# Tuning a minibinder against diamine acetyltransferase

The target is a bacterial diamine acetyltransferase.

Target sequence: MLRIEKINGKNVWEILKLRVSESQKEFVATNDVSIIEAYTTITANGFAFPFGIYDGKTPVGFMMIGYDSADYWEDTPDIARENYSLWRLMIDENYQKKGFGREAVALGLDFIKSFPCGKSECCWLSYEPENEVARQLYRSFGFVETGDMVGGEIIAVLKL

Starting binder sequence: MQKQIPLKNGHAIGLYQMPDGTILAMLVHFDKEGNVEMLDKVDVYDKTMEEAEAEMREYFKKYN

A model of the two together, with the target as the first chain:
């Protein structure tokens, strides 16, 4: 069973070593890029929550939650205002097809539903149109595509 | 459909309805640092969300 742990000075280096497959690289930012985005969001008084995903002591992935991230996106979708986002999710290529993506999304939603930034109506996310794995995973949790796009990615929303 | 049921001492039950009608029930713990750990999970079959909530509150009652 998985847990999520906030990125810190002790765990960051092992999380930076995690990789998706070559075929997935274009769909997922590297973990160093994501952590840099979290840092620059936080220093701008925004909200970003980067996590390592663990199976016991084993790092297996990375997830980042956002809130009210309108100022980060140049063409910010209206859904981002005062709403949570599943900003990043990756499972290392050696740990895929074990149900860890499903468990990670559930843990991320548990974190969001604790409302660390206050109660909100929605969680949103986006994914590349070609990323069928992401589409099926998020659809299984009830995310619904809105028909809108951001940065060439499909926007999907879950009502909390 | 999803729901979170707060319990005592940083615990909660997460309920997530899957497309096949199964409800994924999870016992989680939130620590003071904001880390989240899954302590147990249960697949609930052929129940409404309301029925699953009642069943899982009883199943995890020692955390309530």
């Amino acid at each position: 069973m998985l847990r999520i742990e906030k990125i810190n000075g002790k765990n960051v280096w092992e999380i930076l070593k995690l990789r998706v497959s070559e075929s997935q690289k274009e769909f997922v930012a590297t973990n160093d890029v994501s952590i840099i985005e979290a840092y620059t969001t936080i220093t701008a008084n925004g909200f970003a929550f980067p996590f390592g995903i663990y199976d016991g002591k084993t790092p297996v992935g990375f997830m980042m939650i956002g809130y009210d991230s309108a100022d980060y996106w140049e063409d910010t979708p209206d859904i981002a205002r005062e709403n949570y986002s599943l900003w990043r999710l990756m499972i290392d290529e050696n740990y895929q097809k074990k149900g860890f993506g499903r468990e990670a999304v559930a843990l991320g939603l548990d974190f969001i539903k604790s409302f660390p930034c206050g109660k909100s109506e929605c969680c949103w996310l986006s994914y590349e149109p070609e990323n069928e794995v992401a589409r099926q995973l998020y659809r299984s949790f009830g995310f619904v595509e809105t028909g809108d796009m951001v940065g060439g990615e499909i926007i999907a929303v879950l009502k909390l | 459909m999803q729901k979170q049921i707060p319990l005592k001492n940083g615990h909660a039950i997460g309920l997530y309805q899957m497309p096949d009608g199964t409800i994924l029930a999870m016992l989680v713990h939130f620590d003071k640092e904001g880390n989240v750990e899954m302590l147990d999970k249960v697949d609930v079959y052929d129940k409404t969300m309301e029925e699953a909530e009642a069943e899982m509150r009883e199943y995890f009652k020692k955390y309530n």

Nothing here is measured experimentally; structures and binding effects are all computational predictions.

## Q4F+F30A

Is Q4F+F30A likely to gain or lose affinity against the parent sequence, meaning the best design so far? It is predicted to lose a great deal. Binder Q4, on strand 1, hydrogen-bonds to the backbone of target D110 and rests against K113, while binder F30, on strand 3, covers target D110 and S114. The variant has no reliable pose, plausibly because phenylalanine cannot make that hydrogen bond and alanine covers little surface. The starting design stays.

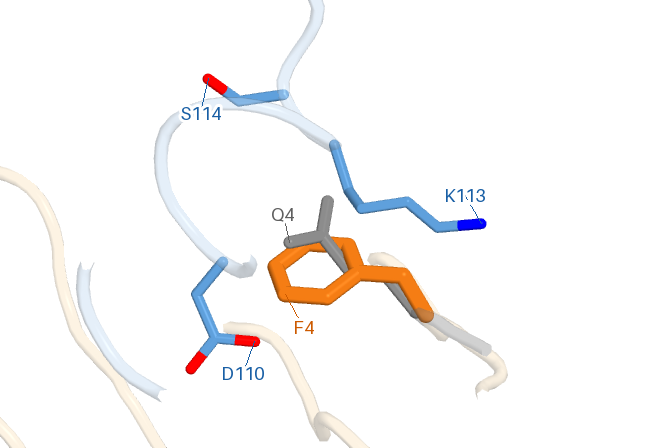
Q4F laid onto the earlier pose, with the old side chain gray, the new one orange and target D110, K113 and S114 blue. Throughout, dashed lines are the polar contacts of just the one model drawn; the text counts only contacts that most of the models share.

## Q2V+Q4A

How does Q2V+Q4A affect recognition of the target? Predicted recognition suffers badly. Binder Q2, also on strand 1, touches target K113 and L158 and hydrogen-bonds to the backbone of K159. Valine and alanine lack the reach and the amide groups of the two glutamines, which may be why no dependable pose emerges. Neither substitution is kept.

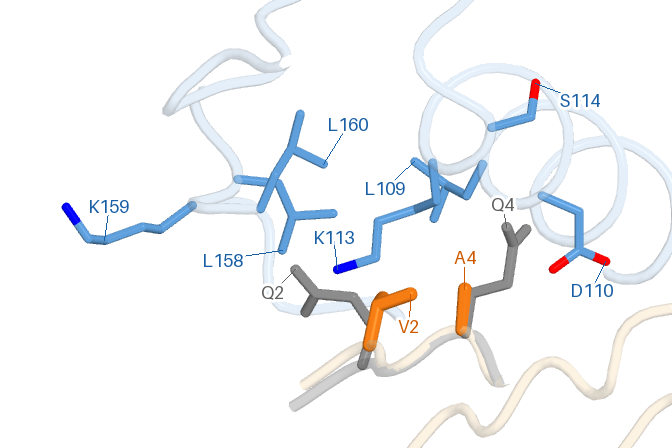
Q2V+Q4A laid onto the earlier pose, near target D110, K113, L158 and K159.

## Q2W+V28Y

Does Q2W+V28Y hold the target more firmly than the parent sequence does? No, the modelled hold is much weaker. Tryptophan replaces the binder amide that reaches target K159, and tyrosine replaces a compact strand 3 valine lying against target D110. The rings may be too bulky, but the pose is too uncertain to show it, and the pair is dropped.

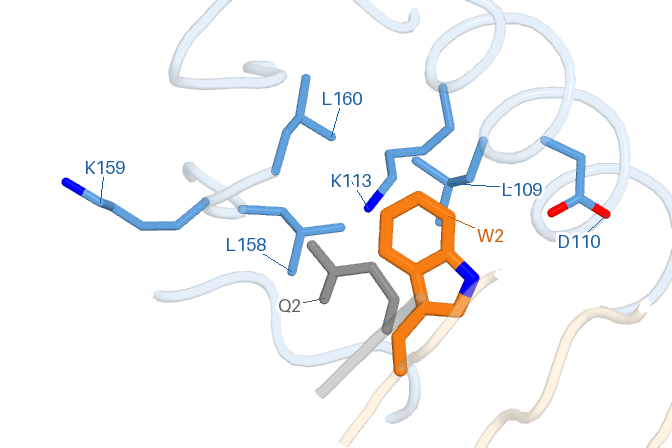
Q2W with target D110, K113, L158 and K159.

## Y16R+N64D

Could Y16R+N64D boost binding? Yes, the predicted boost is large, and this becomes the parent sequence. Binder Y16, on strand 2, contacts target A106, L109, D110 and F141, with hydrogen bonds to A106 and D110. Arginine keeps only the contacts with L109 and F141, while the binder's loop residue P19 gains target F141 and G142. Elsewhere, binder Q2 leaves target L158, binder V28 leaves target D110, and binder D43 loses its salt bridge to target R102.

These contacts alone do not explain the gain, although a positive charge near the acidic D110 may help. The binder's terminal residue 64 makes no steady contact in either form, but its contribution cannot be separated out.

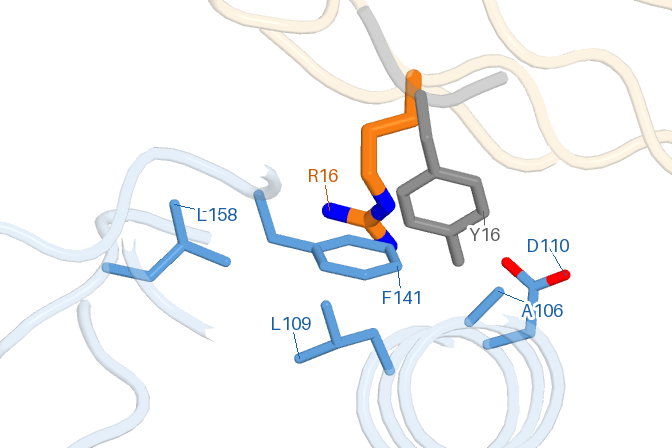
Y16R with target A106, L109, D110 and F141.

## R16F+E37R

Should affinity rise or fall with R16F+E37R? It is predicted to fall sharply, so the parent sequence stands. Binder F16 lies against target A106, L109 and D110 but gives up F141, and binder P19 loses its newly gained contacts. On strand 4, binder residue 37 still touches target R3, but now brings a positive charge close to it. That repulsion and the loss of charge at binder position 16 could both contribute.

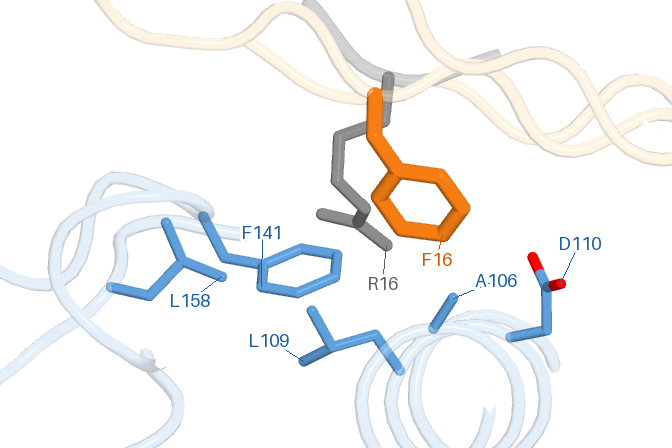
R16F with target A106, L109, D110 and F141.

## M26Q+M38Q

What does M26Q+M38Q do to recognition? Computed recognition becomes far poorer, and the pair is discarded. Binder M26, on strand 3, touches target A106 and D110. Binder M38, on strand 4, nestles against target M1, E103 and L107 and pairs its backbone with that of target L2. Glutamine is similar in length to methionine but polar, so weaker hydrophobic packing may explain the lack of a reliable pose.

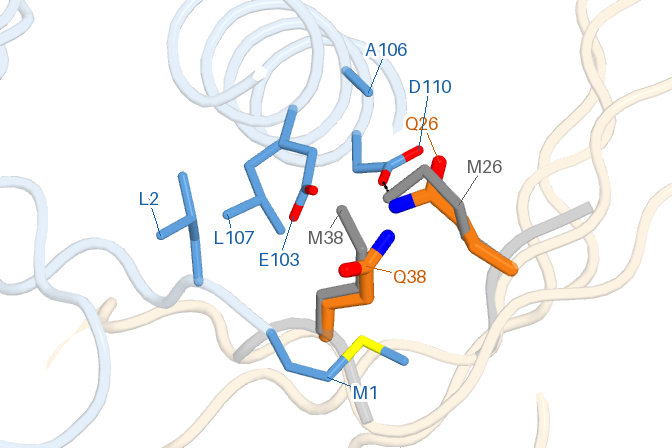
M26Q+M38Q with target M1, L2, E103, A106, L107 and D110.

## Q4Y+F30E

Is the target bound more firmly after Q4Y+F30E? No, it is predicted to be bound far less firmly. Binder Y4 still lies along target D110, K113 and S114, but the hydrogen bond to the D110 backbone is gone. Binder E30 only grazes target F111 and S114, and binder V36 loses its contact with target F111. An acid is probably a poor replacement for a ring that sits against aspartate. The parent sequence is unchanged.

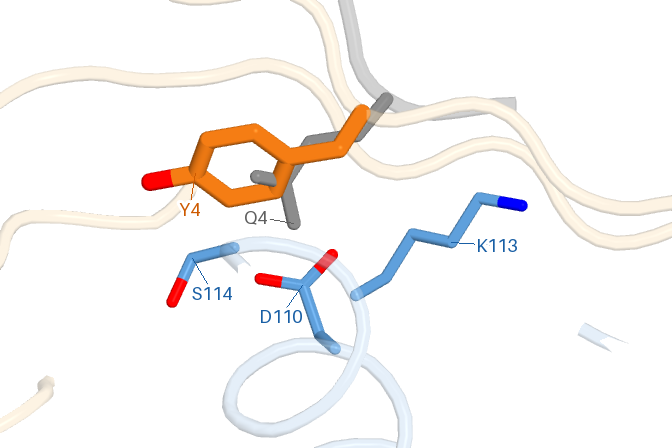
Q4Y with target D110, K113 and S114.

## R16K+M38L

Might R16K+M38L strengthen binding? Yes, predicted binding improves, and both substitutions enter the parent sequence. Binder K16 keeps target L109, trades F141 for A106, and forms a salt bridge with D110 that arginine did not make. Binder L38 preserves methionine's packing and its backbone bond to target L2. The salt bridge is an appealing explanation, but the less flexible leucine may also help, and neither is tested alone.

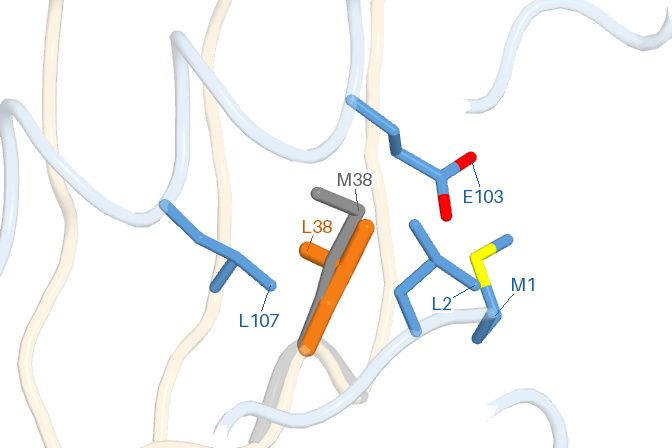
M38L with target M1, L2, E103 and L107.

## K16M+L38F

Is K16M+L38F likely to gain or lose affinity? A heavy loss is predicted, with no trustworthy pose. Methionine cannot form the binder lysine's salt bridge to target D110, and phenylalanine may be too broad for leucine's place beside target M1, E103 and L107. The binder retains K16 and L38.

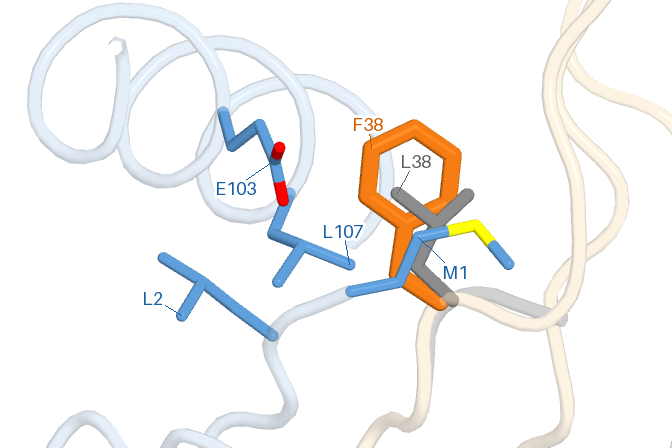
L38F with target M1, L2, E103 and L107.

## F30N+L38E

How well does the binder recognise its target with F30N+L38E? Far less well, the prediction says, and the variant is set aside. Both substitutions turn hydrophobic contacts polar. Asparagine removes the ring against target D110 and S114, while glutamate would put a negative charge near target E103. Without a reliable pose, repulsion there remains an inference.

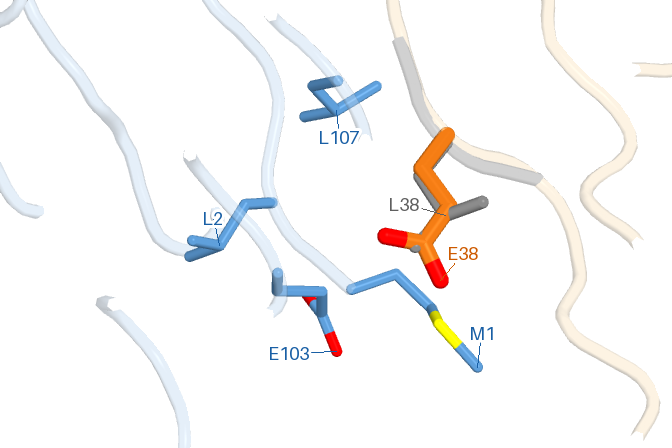
L38E laid onto the earlier pose, near target M1, L2, E103 and L107.

## N35M+L38Y

Does N35M+L38Y give a firmer grip than the parent sequence? No, the expected grip is much looser, and the pose is uncertain. Binder N35, on strand 4, touches target E5 and hydrogen-bonds to the backbone of K6, a bond methionine's side chain cannot replace. Tyrosine, like phenylalanine, may crowd the site beside target M1 and L107. Neither change carries forward.

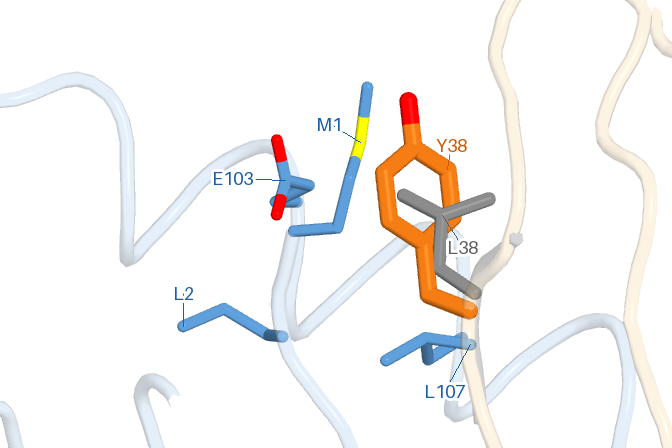
L38Y laid onto the earlier pose, near target M1, L2, E103 and L107.

## Q4R+E33Q

Could Q4R+E33Q enhance binding? No, it is predicted to reduce binding greatly and is not adopted. Arginine would bring a positive charge beside target K113, where binder Q4 is neutral. Binder E33, in a loop, bonds to target K6 through its own backbone, which glutamine could also do, although a possibly helpful negative charge disappears. No dependable pose is available to check either idea.

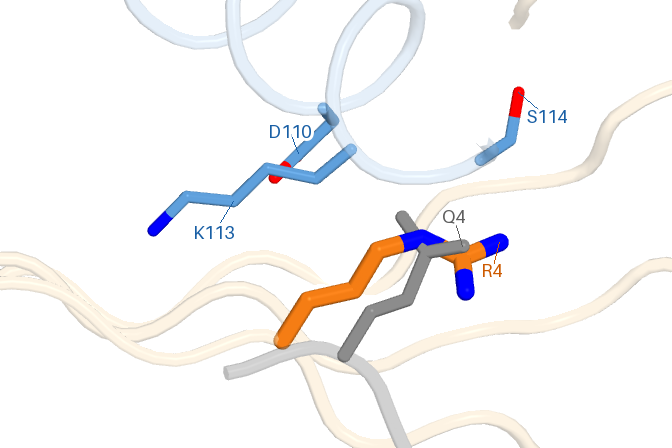
Q4R with target D110, K113 and S114.

## E33A+L38S

Which way is affinity likely to move with E33A+L38S? The computed affinity drops steeply, and the binder cannot be placed reliably. Serine is small and polar, so it probably leaves target M1 and L107 poorly covered. Alanine could keep the backbone bond to target K6 but removes the nearby acid. The parent sequence stays.

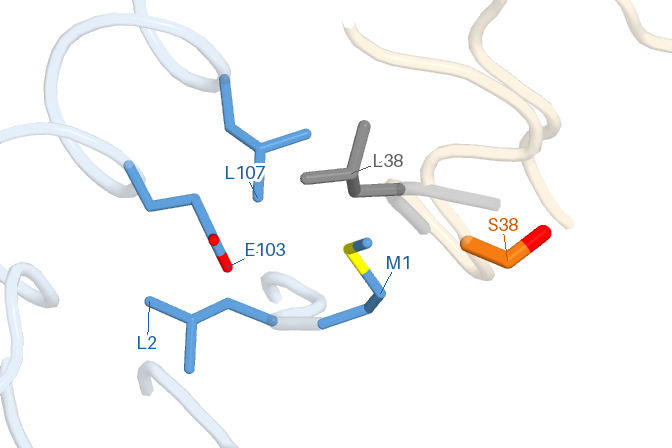
L38S laid onto the earlier pose, near target M1, L2, E103 and L107.

## K16D+G34D

What effect does K16D+G34D have on recognition? Modelled recognition suffers severely, and the pair is rejected. Binder D16 forms a salt bridge with target K113, and binder D34 forms one with target K6, which the strand 4 glycine only brushed. However, D16 also sits close to target D110, turning an attraction into a likely repulsion. New salt bridges do not guarantee a better design, and losing glycine's backbone freedom may add to the cost.

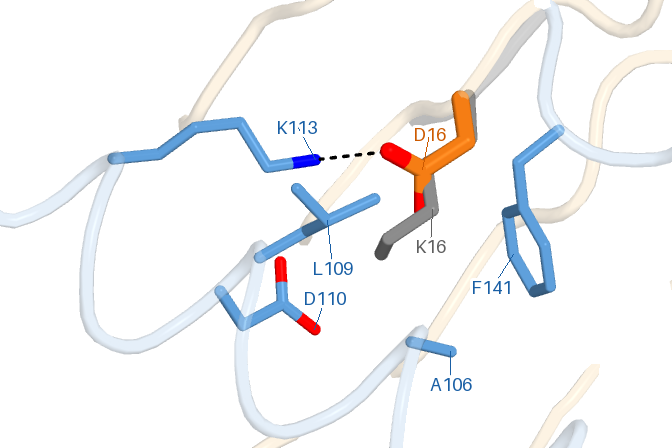
K16D with target A106, L109, D110 and K113.

## K16Y+M26Q

Does K16Y+M26Q leave the target more tightly held? No, the predicted hold is weaker, though the drop is less severe than the earlier losses. Binder Y16 and Q26 both hydrogen-bond to target D110, but the salt bridge is gone. So are binder M26's contacts with target A106 and L107, while binder L38 loses target L107 and binder P19 loses target F141. The added hydrogen bonds apparently do not repay these losses, and the parent sequence remains.

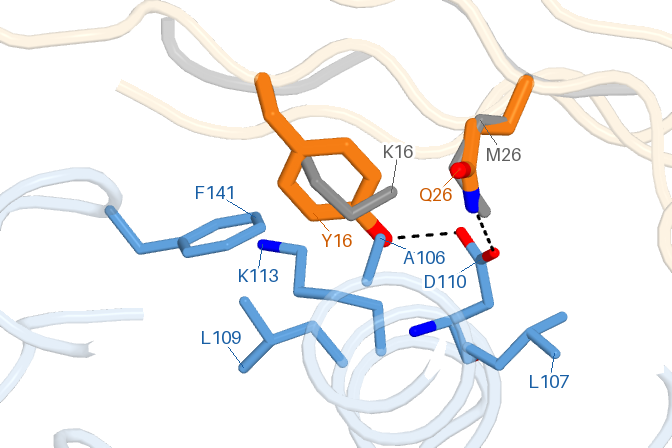
K16Y+M26Q with target A106, L107, L109 and D110.

## K16Y+L38K

Can K16Y+L38K boost binding? No, predicted binding is much reduced, so neither is kept. Binder Y16 touches target A106 and F141 and again offers D110 a hydrogen bond in place of a salt bridge. Binder K38 keeps target M1 and the backbone pairing with L2 but loses E103 and L107. Despite the acidic E103, this site seems to prefer a hydrophobic partner to a positive one.

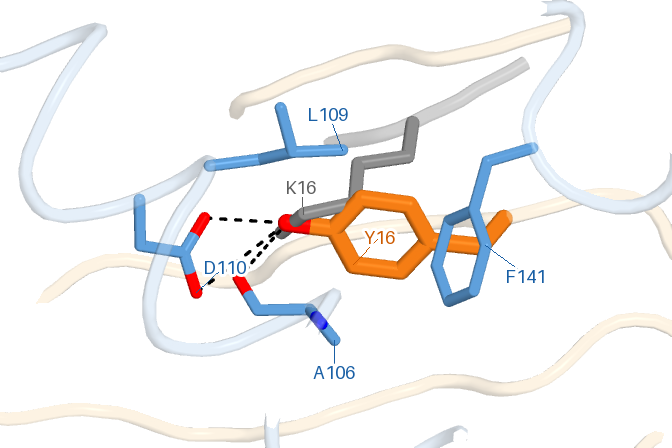
K16Y with target A106, L109, D110 and F141.

## G14A+V28L

Does G14A+V28L stand to gain or lose affinity? It is predicted to lose substantially and is not retained. Binder residue 14, on strand 2, only skims target D110 in either form. Binder L28 presses against D110, which valine hardly reached, while binder F30 loses that contact and binder Q4 loses target S114. The extra bulk may displace its neighbours, though such small contact changes do not fully explain the loss.

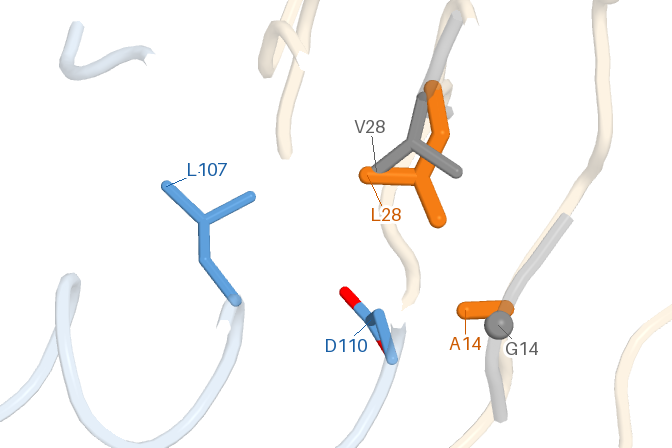
G14A+V28L with target L107 and D110.

## The final design and what the target favors

The best design comes from the R16K+M38L trial and differs from the start by Y16K+M38L+N64D. It is predicted to bind far better than the starting binder, with a confidently modelled interface.

Final binder sequence: MQKQIPLKNGHAIGLKQMPDGTILAMLVHFDKEGNVELLDKVDVYDKTMEEAEAEMREYFKKYD

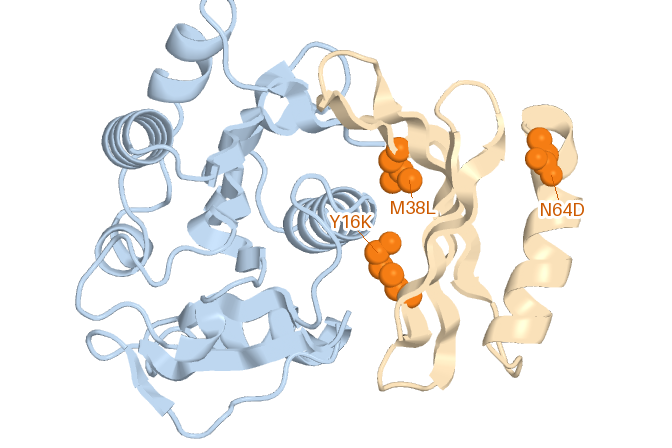
The final complex, with the target pale blue, the binder pale orange, and binder K16, L38 and D64 as orange spheres.

Because every trial changes two residues, the preferences at single positions are inferences. The predictions favor a positive side chain at binder position 16, with lysine pairing with target D110. At binder position 38 they favor a medium-sized, nonaromatic hydrophobic residue such as leucine against target M1 and L107. The backbones of binder L38 and V36 pair with target L2 and I4, while binder E33 and N35 bond to target K6 and binder K41 bridges to target E103.

Along the target helix bearing D110, the predictions favor keeping the binder's hydrogen-bonding Q2 and Q4 and its hydrophobic M26 and F30, with binder M18 and P19 covering target F141 nearby. They disfavor aromatic, polar or charged residues at binder position 38, added bulk around binder positions 14 and 28, and like charges facing target R3, E103, D110 or K113.